# Editing a minibinder against CIA30

The starting design is a 94-residue minibinder modelled against Complex I intermediate-associated protein 30 (CIA30) from Pseudomonadota.

Target sequence: MQFSSESDVAFARLAGTVSTKNNGGFIQFRRKLYVRPDEGVSGVRLLVRGNGEQYFVHLRTRGTVLPWQYYQAEFPTSEEWTEVSLPLSGFKASGAMLRAIPVADEITSVGVVAYGRDHEARVDVSEIGFY

Starting design: GFHPFFRFFETVELKPSLDEDGRPLLTIRLPERLARELRVSGRVRDRYVDADGMVVITVEMRRLPYPDPEYSGLYRLHVRLTPDLDFEAFILVN

Backbone model:
Amino acid sequence: MQFSSESDVAFARLAGTVSTKNNGGFIQFRRKLYVRPDEGVSGVRLLVRGNGEQYFVHLRTRGTVLPWQYYQAEFPTSEEWTEVSLPLSGFKASGAMLRAIPVADEITSVGVVAYGRDHEARVDVSEIGFY
Amino acid sequence: GFHPFFRFFETVELKPSLDEDGRPLLTIRLPERLARELRVSGRVRDRYVDADGMVVITVEMRRLPYPDPEYSGLYRLHVRLTPDLDFEAFILVN
Repeated sequence: MQFSSESDVAFARLAGTVSTKNNGGFIQFRRKLYVRPDEGVSGVRLLVRGNGEQYFVHLRTRGTVLPWQYYQAEFPTSEEWTEVSLPLSGFKASGAMLRAIPVADEITSVGVVAYGRDHEARVDVSEIGFY
Repeated sequence: GFHPFFRFFETVELKPSLDEDGRPLLTIRLPERLARELRVSGRVRDRYVDADGMVVITVEMRRLPYPDPEYSGLYRLHVRLTPDLDFEAFILVN
């Protein structure tokens, strides 16, 4: 395990093996929100880099009560720090019983997720916020 | 404007894994100053300081018992790095 740090950018690194054939179907870190976003929020923005794999942001809301209920948006990575903007209108509901698009002031948590295929996850997140 | 709710001032590494019995673990690598305040919701299995002076802590994740077979292997660990910065780590083992 190699610690990687640049003096001007701090980050959390999520790293691990994701296997669709083994006992690790997904890996995720998620933050509950103390204060719900303002209703005028347009999307989620991340300062992120990774290993070229695609990762996901998951949103949970007041309406997502079961583990398989969420809203999802995909983002690519490169080895360079990149600001990624994910508009709420681009998130996809995990099932038909949910609203089609997440409602900003109902969002209760935000997660960064690696899953969906066999790969070695490595995604560094410096910052997540709403815009 | 932009409203961050999750910003890191110190670099932290999070590595999920399984032990030899298939039990999910989270290994957290972080500076000593953060390690002093670290709170986790699981049993600490191991703690050492590596060659770079970083604290490495391995913690058992806790199972969330769902009756649905698809989610029977869901595990969670709550991690508090500072009083103002906490998160949950999840792994699904199916």

Three binder strands pair with the target through backbone hydrogen bonds: strand 1 with target Ser126 to Phe130, strand 2 with target Phe11 to Ala15, and strand 7 with target Gly25 to Arg30. A binder loop rests against target Pro67 and Trp68.

All structures and binding outcomes here are computed, not measured. Each variant is made from and compared with the working design, the best so far. Residues belong to the binder unless marked as the target's.

## 1. p.Phe5Ala + p.Phe9Val

Phe5, in strand 1, lies against target Arg31, Leu33, Val110 and Ile128 to Phe130; loop residue Phe9 grazes target Ala10. If built, would this variant outbind the starting design?

Prediction: Most likely, yes, and both edits carry forward. Ala5 gives up the packing but keeps its backbone hydrogen bonds, while Phe6 gains contact with target Arg30. The ring at position 5 may have crowded the strand, although neither edit is tested alone.

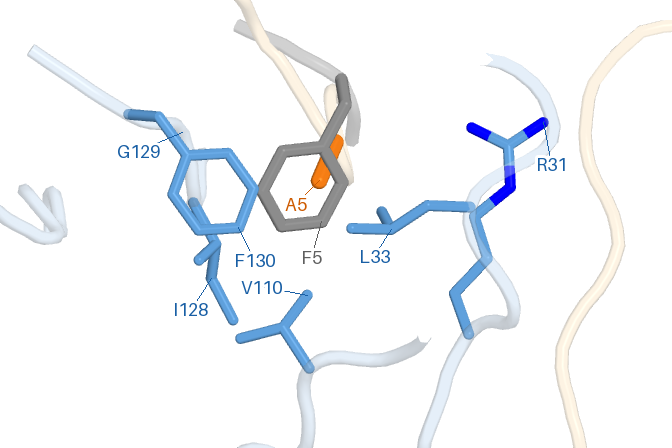
The p.Phe5Ala site (old side chain gray, new orange), with target residues including Arg31, Leu33 and Phe130 in blue. Throughout, dashed lines are the polar contacts of just the one model drawn; the text goes by what most predictions agree on, which may be fewer bonds.

## 2. p.Gly1Met + p.Thr11Trp

Gly1 skims target Phe130 and Tyr131; loop residue Thr11 touches target Phe11 and hydrogen-bonds to its backbone. Should you expect these edits to boost binding?

Prediction: No, expect a decline. Trp11 contacts target Phe3 and Phe11 but loses the hydrogen bond, a plausible cause. Met1 remains peripheral.

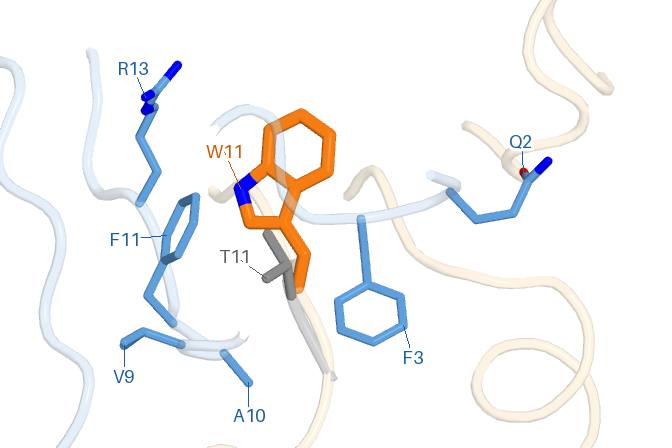
The p.Thr11Trp site with target Phe3, Ala10 and Phe11.

## 3. p.Phe90Val

Phe90, in strand 7, rests on target Gln28 and Arg30. If you tried valine here, what would you anticipate for binding?

Prediction: Essentially no change. Val90 keeps the backbone bond to target Gln28 and touches target Phe26 and Arg30, so the ring appears dispensable.

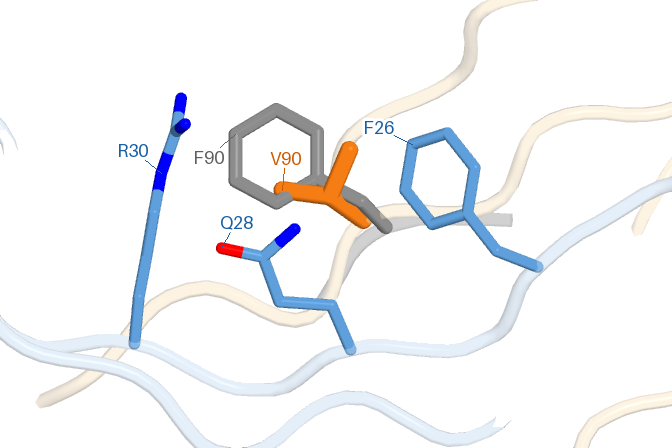
The p.Phe90Val site with target Phe26, Gln28 and Arg30.

## 4. p.Arg7Glu + p.Asn94Leu

Arg7, in strand 1, meets target Glu127; terminal Asn94 brushes the target's Lys21 to Gly24 loop. Is this variant a stronger binder?

Prediction: No, it is modelled as weaker. Glu7 places a negative charge beside target Glu127, while Leu94 makes little contact. Repulsion is the likelier explanation.

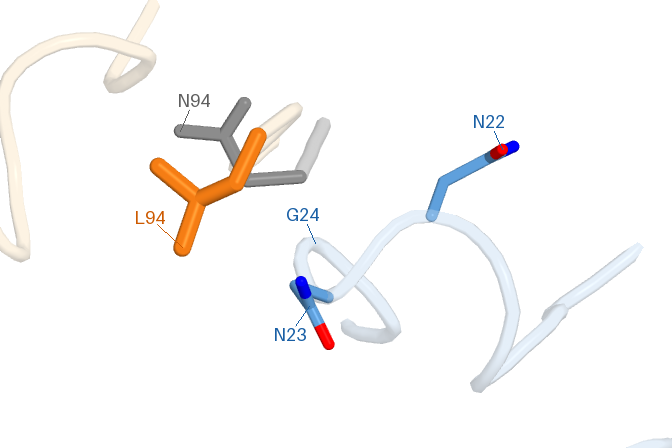
The p.Asn94Leu site with target Asn22, Asn23 and Gly24.

## 5. p.Pro16Phe

Pro16, in strand 2, sits against target Leu14 and Ile27. If built, would this variant outbind the working design?

Prediction: Most likely, yes, and the edit carries forward. Phe16 keeps both contacts and adds a backbone hydrogen bond with target Ala15. Proline lacks an amide hydrogen, so replacing it probably extends the strand pairing while the ring covers the hydrophobic patch.

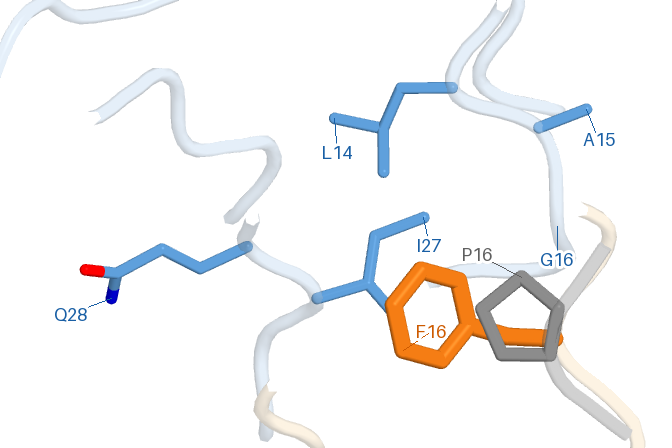
The p.Pro16Phe site with target Leu14, Ala15 and Ile27.

## 6. p.Tyr66Leu + p.Leu92Tyr

Loop residue Tyr66 touches target Pro67; Leu92, in strand 7, covers target Gly25 and Phe26. Should you expect a boost in binding?

Prediction: No, expect no change. Leu66 still meets target Pro67, and Tyr92 retains the packing and backbone bond with target Phe26. Both seem adequate substitutes.

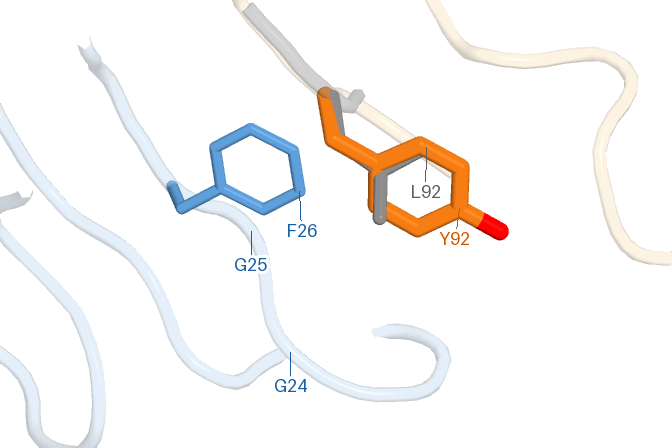
The p.Leu92Tyr site with target Gly24, Gly25 and Phe26.

## 7. p.Glu13Tyr + p.Leu92Tyr

Glu13, in strand 2, lies along target Arg13, and Leu92 against target Gly25 and Phe26. What would you anticipate for binding with tyrosine at both?

Prediction: Essentially no change. Tyr13 adds contact with target Phe11 and Tyr92 keeps leucine's partners. Small losses elsewhere, including Asn94's hydrogen bond to target Gly24, may offset any gain.

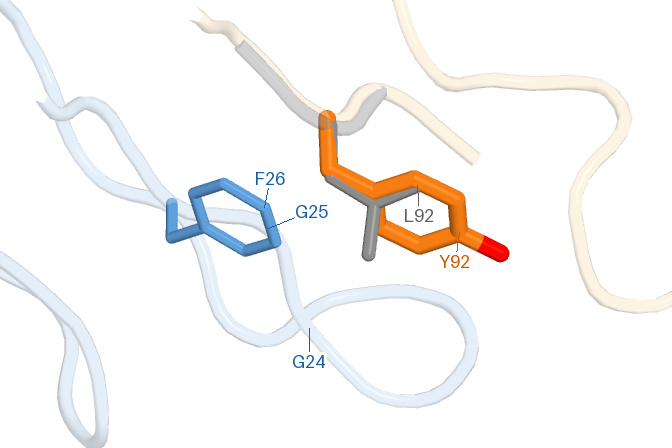
The p.Leu92Tyr site beside target Gly24 to Phe26.

## 8. p.Phe16Gln + p.Ala89Tyr

Phe16 covers target Leu14 and Ile27; Ala89, in strand 7, scarcely reaches target Gln28 and Phe29. Is this variant a stronger binder?

Prediction: No, it is computed to be weaker. Gln16 keeps the backbone bond but loses the hydrophobic packing, and Tyr89 makes only glancing contacts. This suggests that the side chain at position 16 matters too.

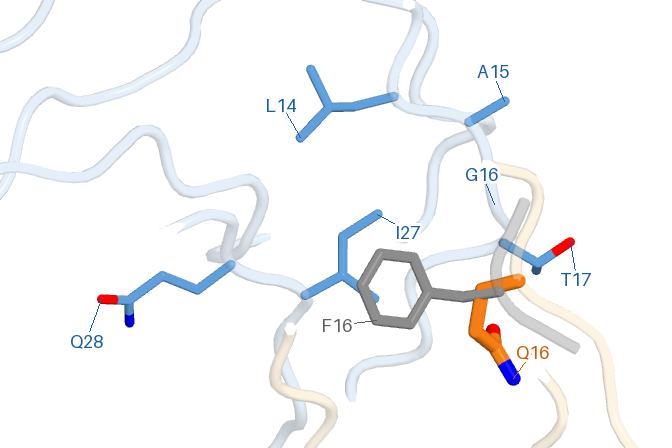
The p.Phe16Gln site with target Leu14, Ala15 and Ile27.

## 9. p.Val9Phe + p.Leu85Glu

Val9 grazes target Ala10; Leu85, in strand 7, leans on target Arg31. Once built, would this variant beat the working design at binding?

Prediction: Probably not; they would be even. Glu85 forms no salt bridge with target Arg31, and Phe9 stays marginal. That hints that position 5 drove the gain in variant 1.

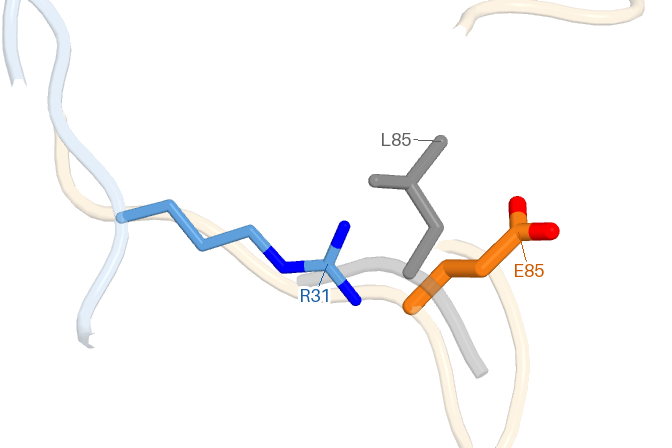
The p.Leu85Glu site with target Arg31.

## 10. p.Ala5Met + p.Leu14Lys

Ala5 bonds through its backbone to target Arg31 and Ile128, as does Leu14, in strand 2, to target Arg13 and Ala15. Should you expect these edits to boost binding?

Prediction: No, expect a large decline. Met5 reaches target Leu33 and Phe130 but loses the bond to target Arg31, and Phe6 sheds several contacts. Lys14 brings a charge against hydrophobic target Phe29. Either edit could be responsible.

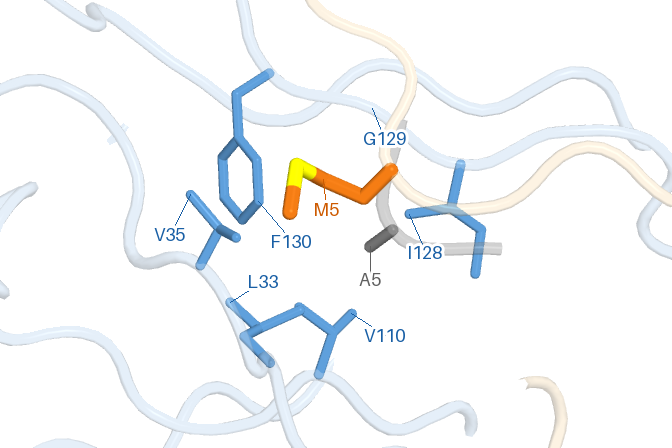
The p.Ala5Met site with target Leu33, Ile128 and Phe130.

## 11. p.Ala5Ile + p.Tyr71Phe

Ala5 holds target Arg31 and Ile128 through its backbone; loop residue Tyr71 touches target Pro67 and Trp68. What binding outcome would you anticipate?

Prediction: Essentially no change. Ile5 keeps both bonds and regains the packing Phe5 had, while Phe71 preserves the loop contacts. Position 5 apparently tolerates some bulk without profiting from it.

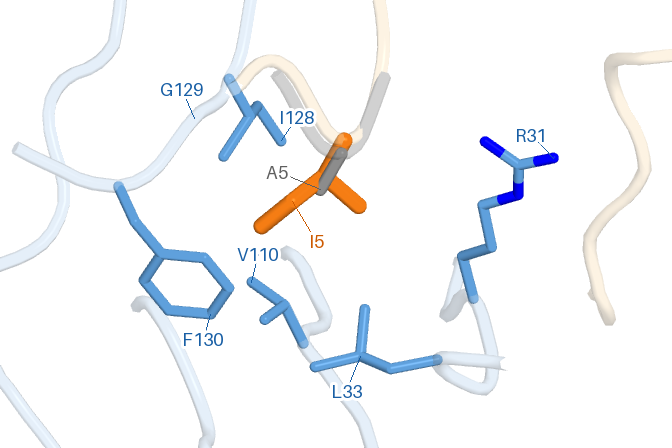
The p.Ala5Ile site with target Arg31, Leu33, Val110 and Phe130.

## 12. p.Tyr71Val + p.Asp86Gln

Tyr71 rests on target Pro67 and Trp68; Asp86, in strand 7, hydrogen-bonds with target Arg31 and Tyr34. Is this variant a stronger binder?

Prediction: No, it is expected to bind about as well. Val71 has no consistent target contact and Gln86 only brushes target Arg31, so the lost interactions seem to contribute little.

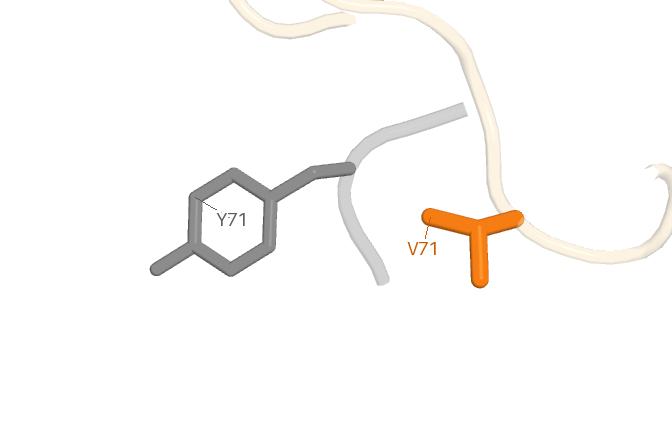
The p.Tyr71Val site, with the old binder overlaid on the new pose and no target residue near enough to draw.

## 13. p.Val12Asp + p.Leu92Tyr

Val12, in strand 2, pairs with target Phe11 and Arg13; Leu92 covers target Gly25 and Phe26. If built, would this variant outbind the working design?

Prediction: Probably not; it would fall short. Both positions keep their backbone bonds. Since Tyr92 appears in two neutral variants, suspicion falls on Asp12: aspartate suits strands poorly, though its contacts reveal no clear cause.

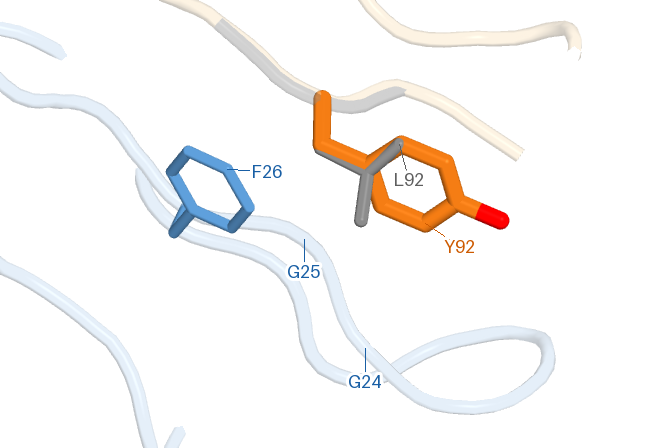
The p.Leu92Tyr site near target Gly24, Gly25 and Phe26.

## 14. p.Phe6Met + p.Phe90Glu

Phe6, in strand 1, nestles among target Phe29 to Arg31, Val110 and Ile128; Phe90 rests on target Gln28 and Arg30. Should you expect a boost in binding?

Prediction: Yes, a boost is likely, and both edits carry forward. Met6 still touches target Phe29, Arg31 and Ile128. Glu90 adds a hydrogen bond to target Gln28 and a salt bridge with target Arg30. That polar match plausibly helps, but its share cannot be separated from Met6's.

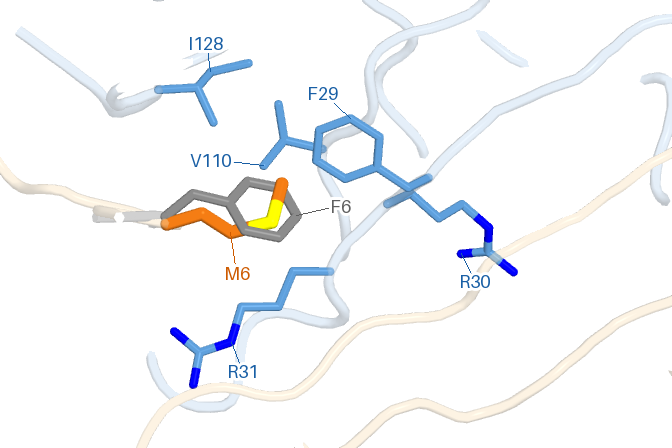
The p.Phe6Met site with target Phe29, Arg31 and Ile128.

## 15. p.Lys15Phe + p.Glu88Ile

Lys15, in strand 2, touches target Ala15 and Gly16; Glu88, in strand 7, pairs with the backbone of target Arg30. What would you anticipate for binding?

Prediction: Essentially no change. Phe15 keeps the same partners, and Ile88 adds packing against target Arg30. Extra hydrophobic surface here seems to offer little.

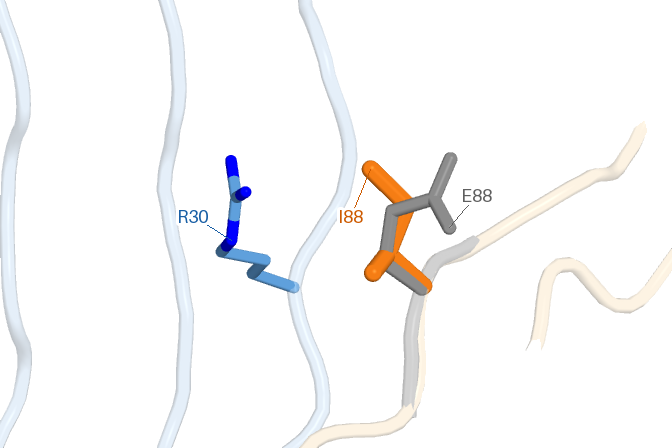
The p.Glu88Ile site with target Arg30.

## 16. p.Asp86Pro + p.Asn94Arg

Asp86 now forms a salt bridge with target Arg31 alongside its hydrogen bonds; Asn94 touches target Asn22 and Gly24. Is this variant a stronger binder?

Prediction: No, modelled binding is about the same. Pro86 loses those bonds, while Arg94 gains hydrogen bonds with target Asn22 to Gly24. The effects may cancel, or both may be small.

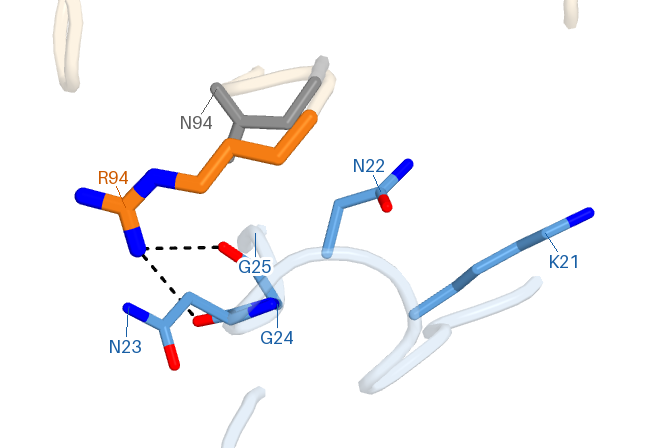
The p.Asn94Arg site with target Asn22, Asn23 and Gly24.

## The final design

The best design is variant 14, carrying p.Phe5Ala + p.Phe6Met + p.Phe9Val + p.Pro16Phe + p.Phe90Glu. Its predicted binding is far better than the start's, and its interface is modelled with confidence.

Final sequence: GFHPAMRFVETVELKFSLDEDGRPLLTIRLPERLARELRVSGRVRDRYVDADGMVVITVEMRRLPYPDPEYSGLYRLHVRLTPDLDFEAEILVN

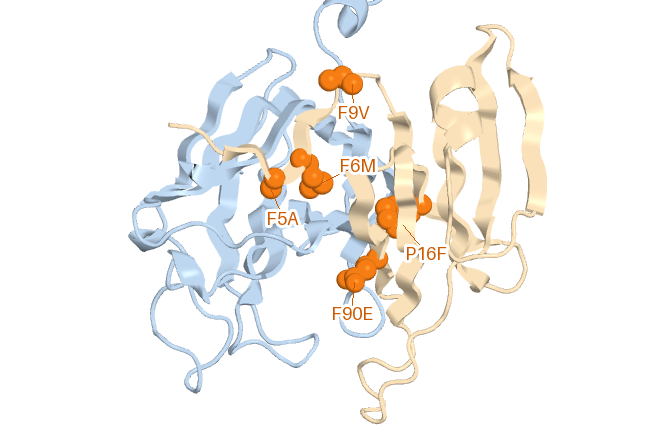
The final complex, with the target pale blue, the binder pale orange and side chains that differ from the start as orange spheres.

## What this target wants

The predictions favor three paired binder strands, anchored by backbone bonds at positions 3, 5, 6 and 8; 12, 14 and 16; and 88, 90 and 92. The clearest side-chain preference is phenylalanine at 16, over target Leu14 and Ile27. Paired edits suggest alanine or isoleucine at 5, methionine at 6, threonine's hydrogen bond at 11, and complementary charges: Arg7 by target Glu127 and Glu90 by target Arg30.

The predictions disfavor proline at 16 and, less certainly, glutamine there, phenylalanine or methionine at 5, acids at 7 or 12, tryptophan at 11 and lysine at 14. Positions 66, 71, 85, 86 and 88 appear tolerant, and added contact alone does not reliably improve predicted binding.